The target was the hemerythrin-like domain-containing protein from Thalassotalea marina.

Target sequence: MLFKLVNMNKILYWISYMSLINNYFSVDHQKLDCLFEAFISHRTKGDDNGYNYFQLFHKGLIQHIEWEEKILFPFIENLVPMSQGPTSVMCEEHGQIKVLLEIIDHKLASQFNGEILEITQLTTILAAHNLKEENVLYPMIDNNINQAQRAEIFSEMELLQQTKRA

Starting antibody Fv, with heavy (HC) and light (LC) chains each numbered sequentially: VH: EVQLVESGAEVVKPGASVKMSCKASGYTFTNWIMHWIKQTPGQGLEWIGAIDPKNGKTSYTQKFKVKATLTSDKSSSTAYMQLSSLTSEDSAVYFCARGGPLTWGSMGYWGQGTSVTVSS VL: DIVMTQSPASLTVSLGQRATISCRASKSVYLWQQNFLHWYQQRPGQPPKLLIYLASNLESGVPARFNGSGSGTDFTLNIHPVEEEDAATYYCQHSRSDPVTFGSGTKLEIK

Backbone model:
């Protein structure tokens, strides 16, 4: 019985474990922060592994933004009057973050050894951005969807991630 | 710097149509809702409607659903409003406006206004 | 549609005094732990200028003599001390639902 529950209910277990949007996305922010901190630590030491951590961070953050813009933000936009534009600021900031990520990646790939000022710019904008999501947007979604809608969101996120790996 | 530059004044005959433009610059056009507002001389402000340039979705005050048509062109960062079957009641100043820095339906940036005069 | 009722329709205030403008919504504009109510100033020949968003937050560059308060259905814009440049028409606007609507305006004159 227990072994069948593990196998048969893997999707249900996954859905039950990830009961809140804010919990999942805040944990993802923390994972990305850890990758970024590892990047900085290795770069300070002159270690070649620093770029590998940045690449993981870059890819992970792009995936995080795509989950938001393709799946999560459309849900928010359908919960409120169109005239409110609840995601406009976040999408503007996502554009700024993507530009900074590309500049930093290019400098790292060319083995630039000077100070990369864009790292400080990225850290500043991302910290404020993530707080607005965690304190306002993610709780707003959680307060206004039911368990079935939440499961649909996570299913769409999983599908989106698998398609990009393929 | 965020700027909204509207097309010039129009003097038109009753029954005609007019299409005015709002050219946006200084921000990512598709990320922000564009609003249109009517102001009749000596009267208050009336919200005509809004368009989401990202997907073309629109919302209108009921009174304007037949009168006004909102469109946008992503490639030129320009929003448009067409007014049809003009009467003297359509003589007004028409503003475009973008949401403010925190959005949530406030209108933080406004065009200079397009004056429309319907004259027989 | 939510009807926004402003009072008074016009107001004359001496320089340095307090101007008080009221706005009442026919339905609560409280949603998402915020009051979706905004205030605008319009000087003659100019477009409206956002003063206060979400009932009580000053827009960047707006002087601290402007103050918004209230919740739910009843809101107030206070100007103290009133200065010569404050001669304008003031509008409230809600964004709780579509359609967005404005109050009828309050004309402030300085004596």
């Amino acid at each position: 019985m227990l072994f069948k529950l593990v196998n048969m209910n893997k999707i249900l277990y996954w859905i039950s474990y990830m009961s809140l949007i804010n919990n999942y996305f805040s944990v993802d922010h923390q994972k990305l922060d850890c990758l970024f901190e590892a990047f900085i630590s290795h770069r300070t030491k002159g270690d070649d592994n620093g770029y590998n951590y940045f690449q993981l961070f870059h890819k992970g953050l792009i995936q995080h933004i795509e989950w938001e813009e393709k799946i999560l933000f459309p849900f928010i936009e359908n919960l409120v009057p169109m005239s409110q534009g609840p995601t406009s600021v976040m999408c503007e900031e996502h554009g700024q973050i993507k530009v900074l990520l590309e500049i930093i990646d290019h400098k790292l790939a060319s083995q630039f050894n000077g100070e990369i000022l864009e790292i400080t710019q990225l850290t500043t904008i991302l910290a404020a951005h993530n707080l607005k999501e965690e304190n306002v947007l993610y709780p707003m979604i959680d307060n206004n969807i039911n368990q079935a809608q939440r499961a649909e969101i996570f299913s769409e996120m999983e599908l989106l991630q698998q398609t990009k790996r393929a | 710097e965020v700027q909204l530059v509207e097309s010039g004044a129009e003097v038109v005959k009753p029954g005609a149509s007019v299409k005015m433009s709002c050219k946006a610059s200084g921000y990512t056009f598709t990320n922000w809702i564009m609003h249109w507002i009517k102001q009749t001389p000596g009267q208050g402000l009336e919200w005509i409607g809004a368009i989401d340039p990202k997907n073309g979705k629109t919302s209108y005050t009921q009174k304007f659903k037949v009168k006004a048509t909102l469109t946008s062109d992503k490639s030129s960062s320009t929003a448009y409003m067409q007014l049809s079957s003009l009467t003297s009641e359509d003589s007004a100043v028409y503003f475009c406006a973008r949401g403010g820095p925190l959005t949530w339906g406030s209108m933080g940036y406004w065009g200079q206004g397009t004056s429309v005069t319907v004259s027989s | 549609d939510i009807v926004m009722t402003q009072s008074p329709a016009s107001l004359t205030v001496s320089l340095g005094q307090r101007a008080t403008i009221s706005c009442r919504a026919s339905k609560s504009v409280y949603l998402w732990q915020q009051n979706f109510l905004h205030w605008y100033q319009q000087r003659p020949g100019q477009p409206p200028k956002l003063l206060i968003y979400l009932a009580s937050n000053l827009e960047s560059g707006v002087p601290a003599r402007f103050n918004g308060s209230g919740s739910g259905t009843d809101f107030t814009l206070n100007i103290h001390p009133v200065e010569e440049e404050d001669a304008a028409t003031y509008y409230c606007q809600h964004s709780r639902s579509d359609p967005v609507t404005f109050g009828s305006g309050t004309k402030l004159e300085i004596k």

All structures and effects here were predicted by a model, and none was tested experimentally.

We began with HC Lys54→Arg and HC Thr103→Pro. Lys54 grazed the target's Glu77, while Thr103 had no steady partner. Binding-wise, the variant was predicted to be severely impaired. It could not be placed reliably on the target, perhaps because proline constrained CDR-H3, so the starting design remained the running best.

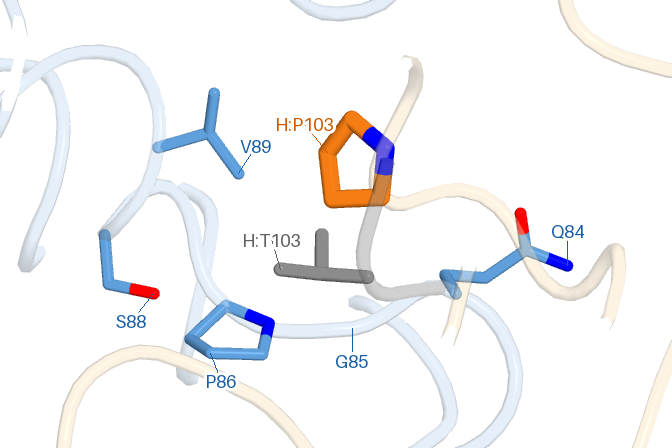
HC Thr103→Pro with target Gln84, Gly85, Pro86, Ser88 and Val89, showing the old side chain in gray, the new in orange and the target in blue. In every panel, a dashed line is a polar contact in that particular model; the text follows the consensus of the predictions, so the two can differ.

Next came HC Tyr27→Phe and LC Phe36→Tyr. Tyr27 brushed target Glu92, and Phe36 rested against target Gln84. Predicted binding strength seemed far lower than for the running best. With no dependable pose, we could not tell whether removing one hydroxyl or adding the other mattered.

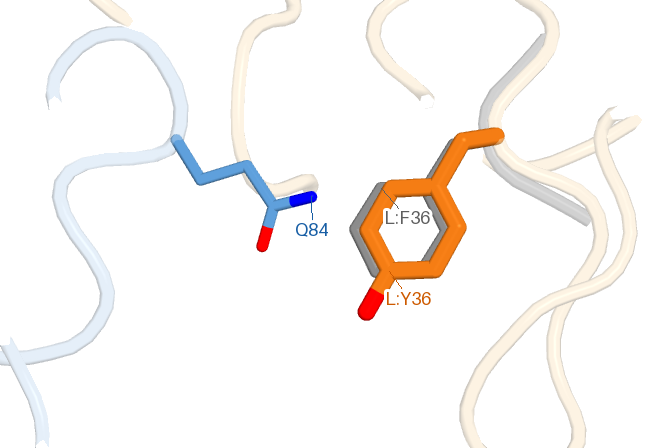
LC Phe36→Tyr with target Gln84, the variant laid onto the earlier pose.

The third design combined HC Asn31→Glu, HC Gly105→Ala and LC Leu31→Ala. Asn31 hydrogen-bonded to target Glu92, packed against Cys91 and bonded to Ser88 through its backbone. Gly105 shared a backbone hydrogen bond with target Gln84, which Leu31 grazed. These mutations strongly disfavored modelled binding and left the placement uncertain. Glutamate may have repelled Glu92, or alanine crowded the backbone bond.

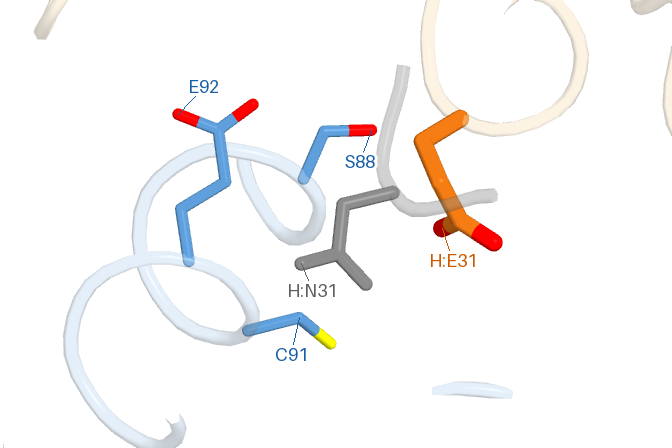
HC Asn31→Glu with target Ser88, Cys91 and Glu92.

Then came LC Arg96→Lys and LC Asp98→Ser. Arg96 lightly touched target Pro81 and Gln84, while Asp98 packed against Pro81 and hydrogen-bonded to Ser83. With these introduced, the computed verdict for binding was heavy impairment. No convincing complex emerged, possibly because serine could not replace the carboxylate beside Ser83.

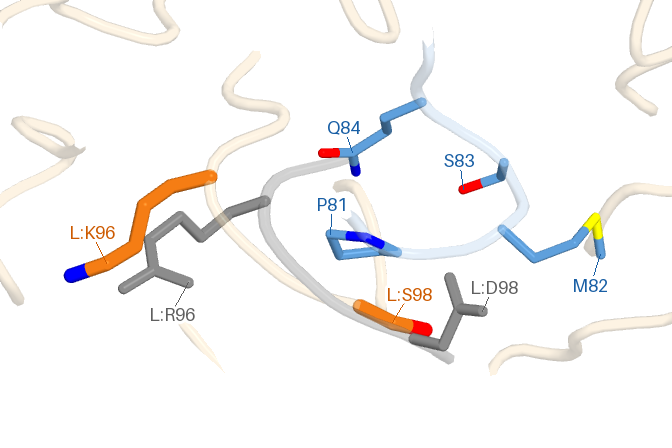
LC Asp98→Ser and Arg96→Lys with target Pro81, Met82, Ser83 and Gln84.

The fifth design paired HC Thr103→Ile, at a position without a stable contact, with LC Val100→Phe, where valine skimmed target Ser83. Binding-wise, it was expected to be much poorer, and its pose was unresolved. The phenyl ring may have been too bulky near Ser83.

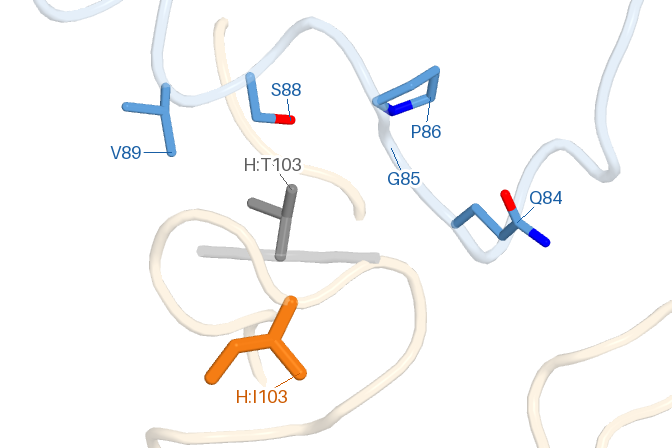
HC Thr103→Ile with target Gln84, Gly85, Pro86, Ser88 and Val89, the variant laid onto the earlier pose.

HC Pro101→Asp and HC Leu102→Ile changed neighboring CDR-H3 residues that each just reached target Val89. Predicted binding strength seemed higher than for the running best, and both were carried forward. The new residues still only grazed Val89, so contacts did not explain the gain. Replacing proline may have let the loop settle differently.

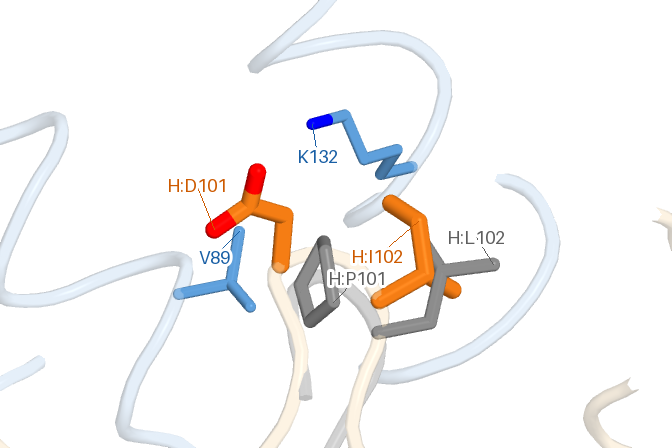
HC Leu102→Ile and Pro101→Asp with target Val89 and Lys132.

On that background came HC Asp52→Gly and LC Arg96→Tyr. Asp52 brushed target Met82, and Arg96 brushed target Pro81 and Gln84. The pair sharply disfavored predicted binding and was dropped. No trustworthy pose was found; glycine might have loosened CDR-H2, or tyrosine fitted poorly in CDR-L3.

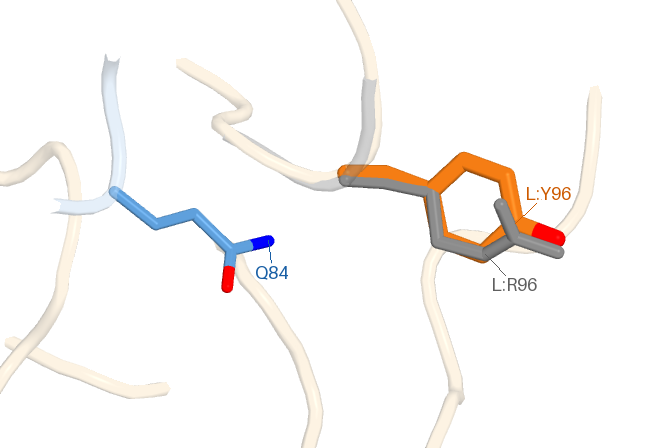
LC Arg96→Tyr with target Gln84, the variant laid onto the earlier pose.

The eighth design introduced LC Leu31→Tyr and LC Phe36→Arg. Leu31 by then had no steady contact, while Phe36 lay against target Gln84. The computed verdict for binding was improvement, making this the running best. Tyr31 packed against target Val80 and Pro81, whereas Arg36 only skimmed Gln84 and Met140. LC Trp32 also gained target Ile76 and Leu79, and HC Ile33 gained Ser83. Broader aromatic cover of a hydrophobic patch plausibly helped, though neither mutation was tested alone.

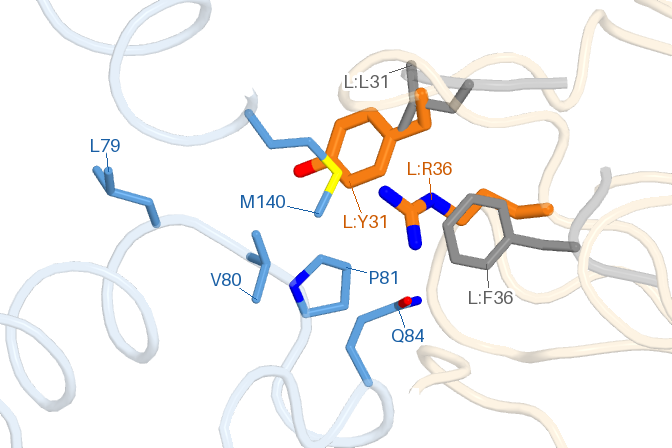
LC Leu31→Tyr and Phe36→Arg with target Leu79, Val80, Pro81, Gln84 and Met140.

Next were HC Thr103→Phe and LC Arg36→Tyr. Both old residues grazed target Gln84, and Arg36 also grazed Met140. Binding-wise, the variant was predicted to be greatly impaired, and it was set aside. Tyr36 packed against Gln84, but Phe103 found no lasting partner. New contacts appeared with target Met82, Pro139 and Asn144, yet HC Thr28 and Asn31 lost their hydrogen bonds to target Glu92, which probably outweighed those gains.

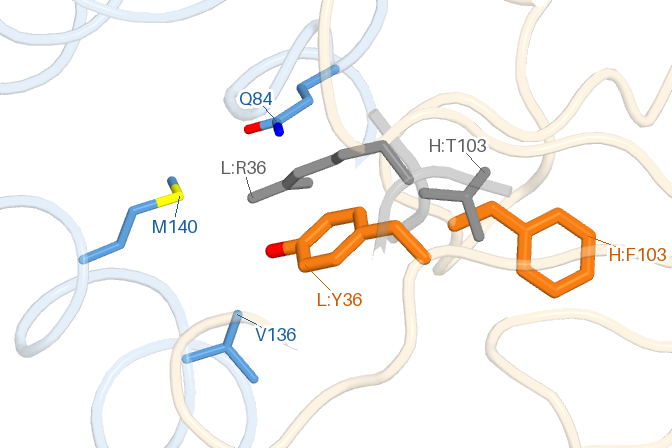
HC Thr103→Phe and LC Arg36→Tyr with target Gln84, Val136 and Met140.

The tenth design combined HC Asn31→Gly, HC Gly105→Asn and LC Arg36→Tyr. On the target, Asn31 held Ser88, Cys91 and Glu92, Gly105 bonded to the Gln84 backbone, and Arg36 brushed Gln84 and Met140. Modelled binding strength seemed far below the running best, with no credible pose. Losing the amide that bonded to Glu92 was one possible cause, and crowding at HC 105 another.

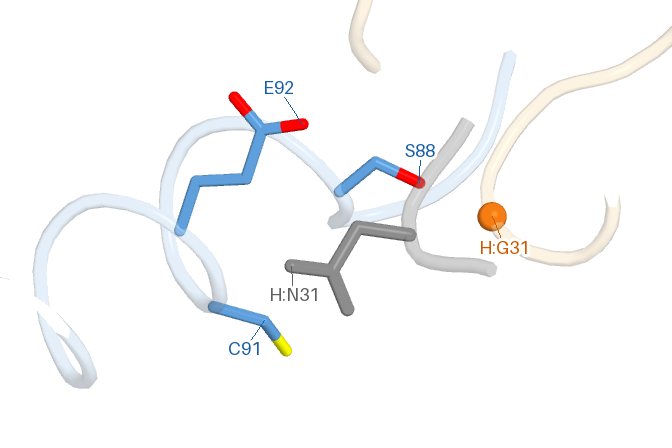
HC Asn31→Gly with target Ser88, Cys91 and Glu92.

Then came HC Tyr27→Arg and LC Asp98→Thr. Tyr27 lightly touched target Glu92, while Asp98 packed against target Pro81 and bonded to Ser83. These mutations strongly disfavored computed binding, and the complex could not be modelled with confidence. Threonine, like serine earlier, may have been a poor substitute for the carboxylate, although losing the ring at HC 27 could also have mattered.

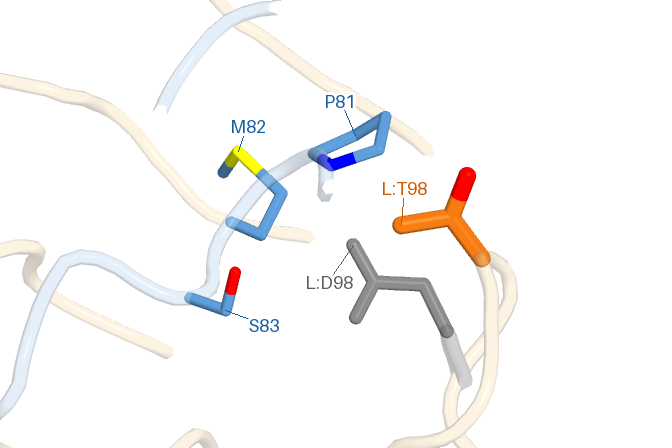
LC Asp98→Thr with target Pro81, Met82 and Ser83.

HC Asn31→Pro and LC Arg36→Pro followed. Asn31 engaged target Ser88, Cys91 and Glu92, and Arg36 skimmed Gln84 and Met140. The predicted verdict for binding was severe impairment, so neither was kept. Pro31 retained the backbone bond to Ser88 and packed against all three partners, but could not hydrogen-bond to Glu92. Pro36 had no steady contact. HC Thr28 lost its backbone bond to target Glu92, HC Trp104 lost Pro86, and LC Tyr31 lost Val80. Packing apparently could not replace the polar hold on Glu92.

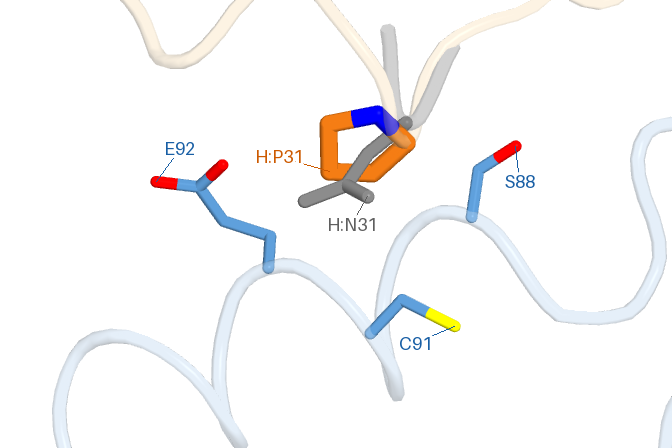
HC Asn31→Pro with target Ser88, Cys91 and Glu92.

The thirteenth design brought HC Asp52→Tyr, LC Gln33→Glu and LC Arg96→Thr. On the target, Asp52 grazed Met82, Gln33 packed against Asn143 and hydrogen-bonded to Asn144, and Arg96 brushed Pro81 and Gln84. Binding-wise, the variant was predicted to be improved, and it became the running best.

The pose shifted. Tyr52 hydrogen-bonded to target Glu77 and packed against it and Pro86. Glu33 lay against Met140 and Asn143 without the Asn144 bond, and the Thr96 backbone bonded to Gln84. HC Lys57 and Ser59 reached target Met82, and HC Ile33 traded Ser83 for Pro86, while HC Trp32 lost Val89 and HC His35 lost Ser83. Tyrosine likely suited a site offering both an acid and a proline ring, but the three mutations could not be separated.

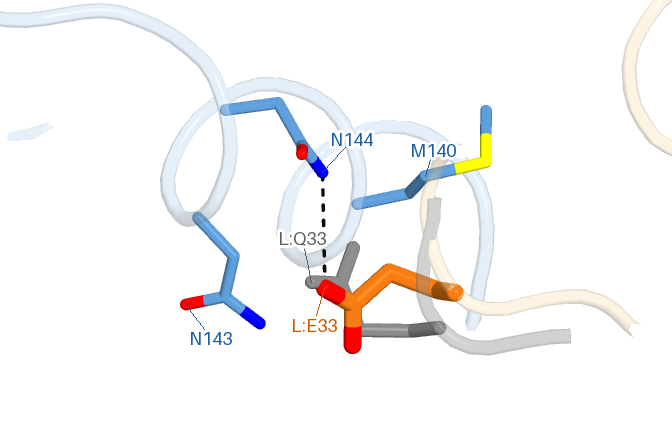
LC Gln33→Glu with target Met140, Asn143 and Asn144.

Next were LC Tyr31→Asp and LC Thr96→Ile. Tyr31 rested against target Pro81 and Gln84, and the Thr96 backbone bonded to Gln84. Expected binding strength seemed much lower than for the running best. Ile96 kept that bond, and Asp31 gained one to Gln84 but gave up the ring's packing. HC Thr28 also lost a bond to target Glu92, HC Asn31 lost Cys91, and HC Thr103 lost Val136. A small charged group probably suited the Pro81 surface poorly.

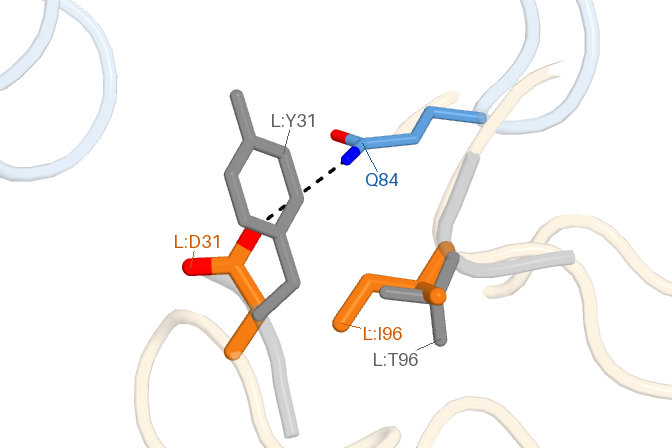
LC Tyr31→Asp and Thr96→Ile with target Gln84, the old binder laid onto the new pose.

The best design overall was the thirteenth, predicted to bind far better than the start, with a confidently modelled interface. It carried HC Asp52→Tyr, Pro101→Asp and Leu102→Ile, plus LC Leu31→Tyr, Gln33→Glu, Phe36→Arg and Arg96→Thr.

Its sequence was: VH: EVQLVESGAEVVKPGASVKMSCKASGYTFTNWIMHWIKQTPGQGLEWIGAIYPKNGKTSYTQKFKVKATLTSDKSSSTAYMQLSSLTSEDSAVYFCARGGDITWGSMGYWGQGTSVTVSS VL: DIVMTQSPASLTVSLGQRATISCRASKSVYYWEQNRLHWYQQRPGQPPKLLIYLASNLESGVPARFNGSGSGTDFTLNIHPVEEEDAATYYCQHSTSDPVTFGSGTKLEIK

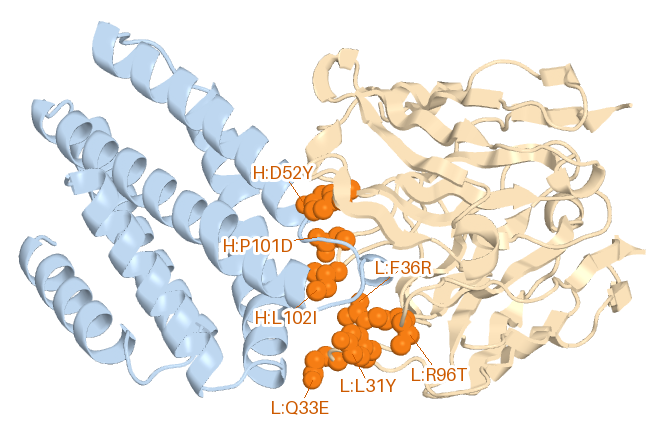
The whole final complex, with the target pale blue, the binder pale orange and side chains differing from the start as orange spheres.

So what did this target want? The predictions favored hydrogen-bond donors for its Glu92, supplied by HC Thr28, Asn31 and Trp32, and by HC Tyr52 for its Glu77. They favored polar partners along its central stretch: LC Asp98 and the CDR-L3 backbone at Ser83, LC Arg36 and the LC Thr96 backbone at Gln84, and HC Asp101 at the backbone of Ser88 and Val89. They also favored large nonpolar surfaces, with LC Tyr31 on target Pro81, LC Trp32 over Ile76, Leu79, Val80 and Met140, HC Ile102 on Val80, Pro86 and Met140, and HC Trp104 over Val89, Met90 and Val136.

Although these changes always came with others, the predictions argued against replacing HC Tyr27, Asn31, Thr103, Gly105 or LC Asp98, and against tyrosine or proline at LC 36 or aspartate at LC 31. Above all, they favored adding packing without giving up the hydrogen bonds to the target's Glu92.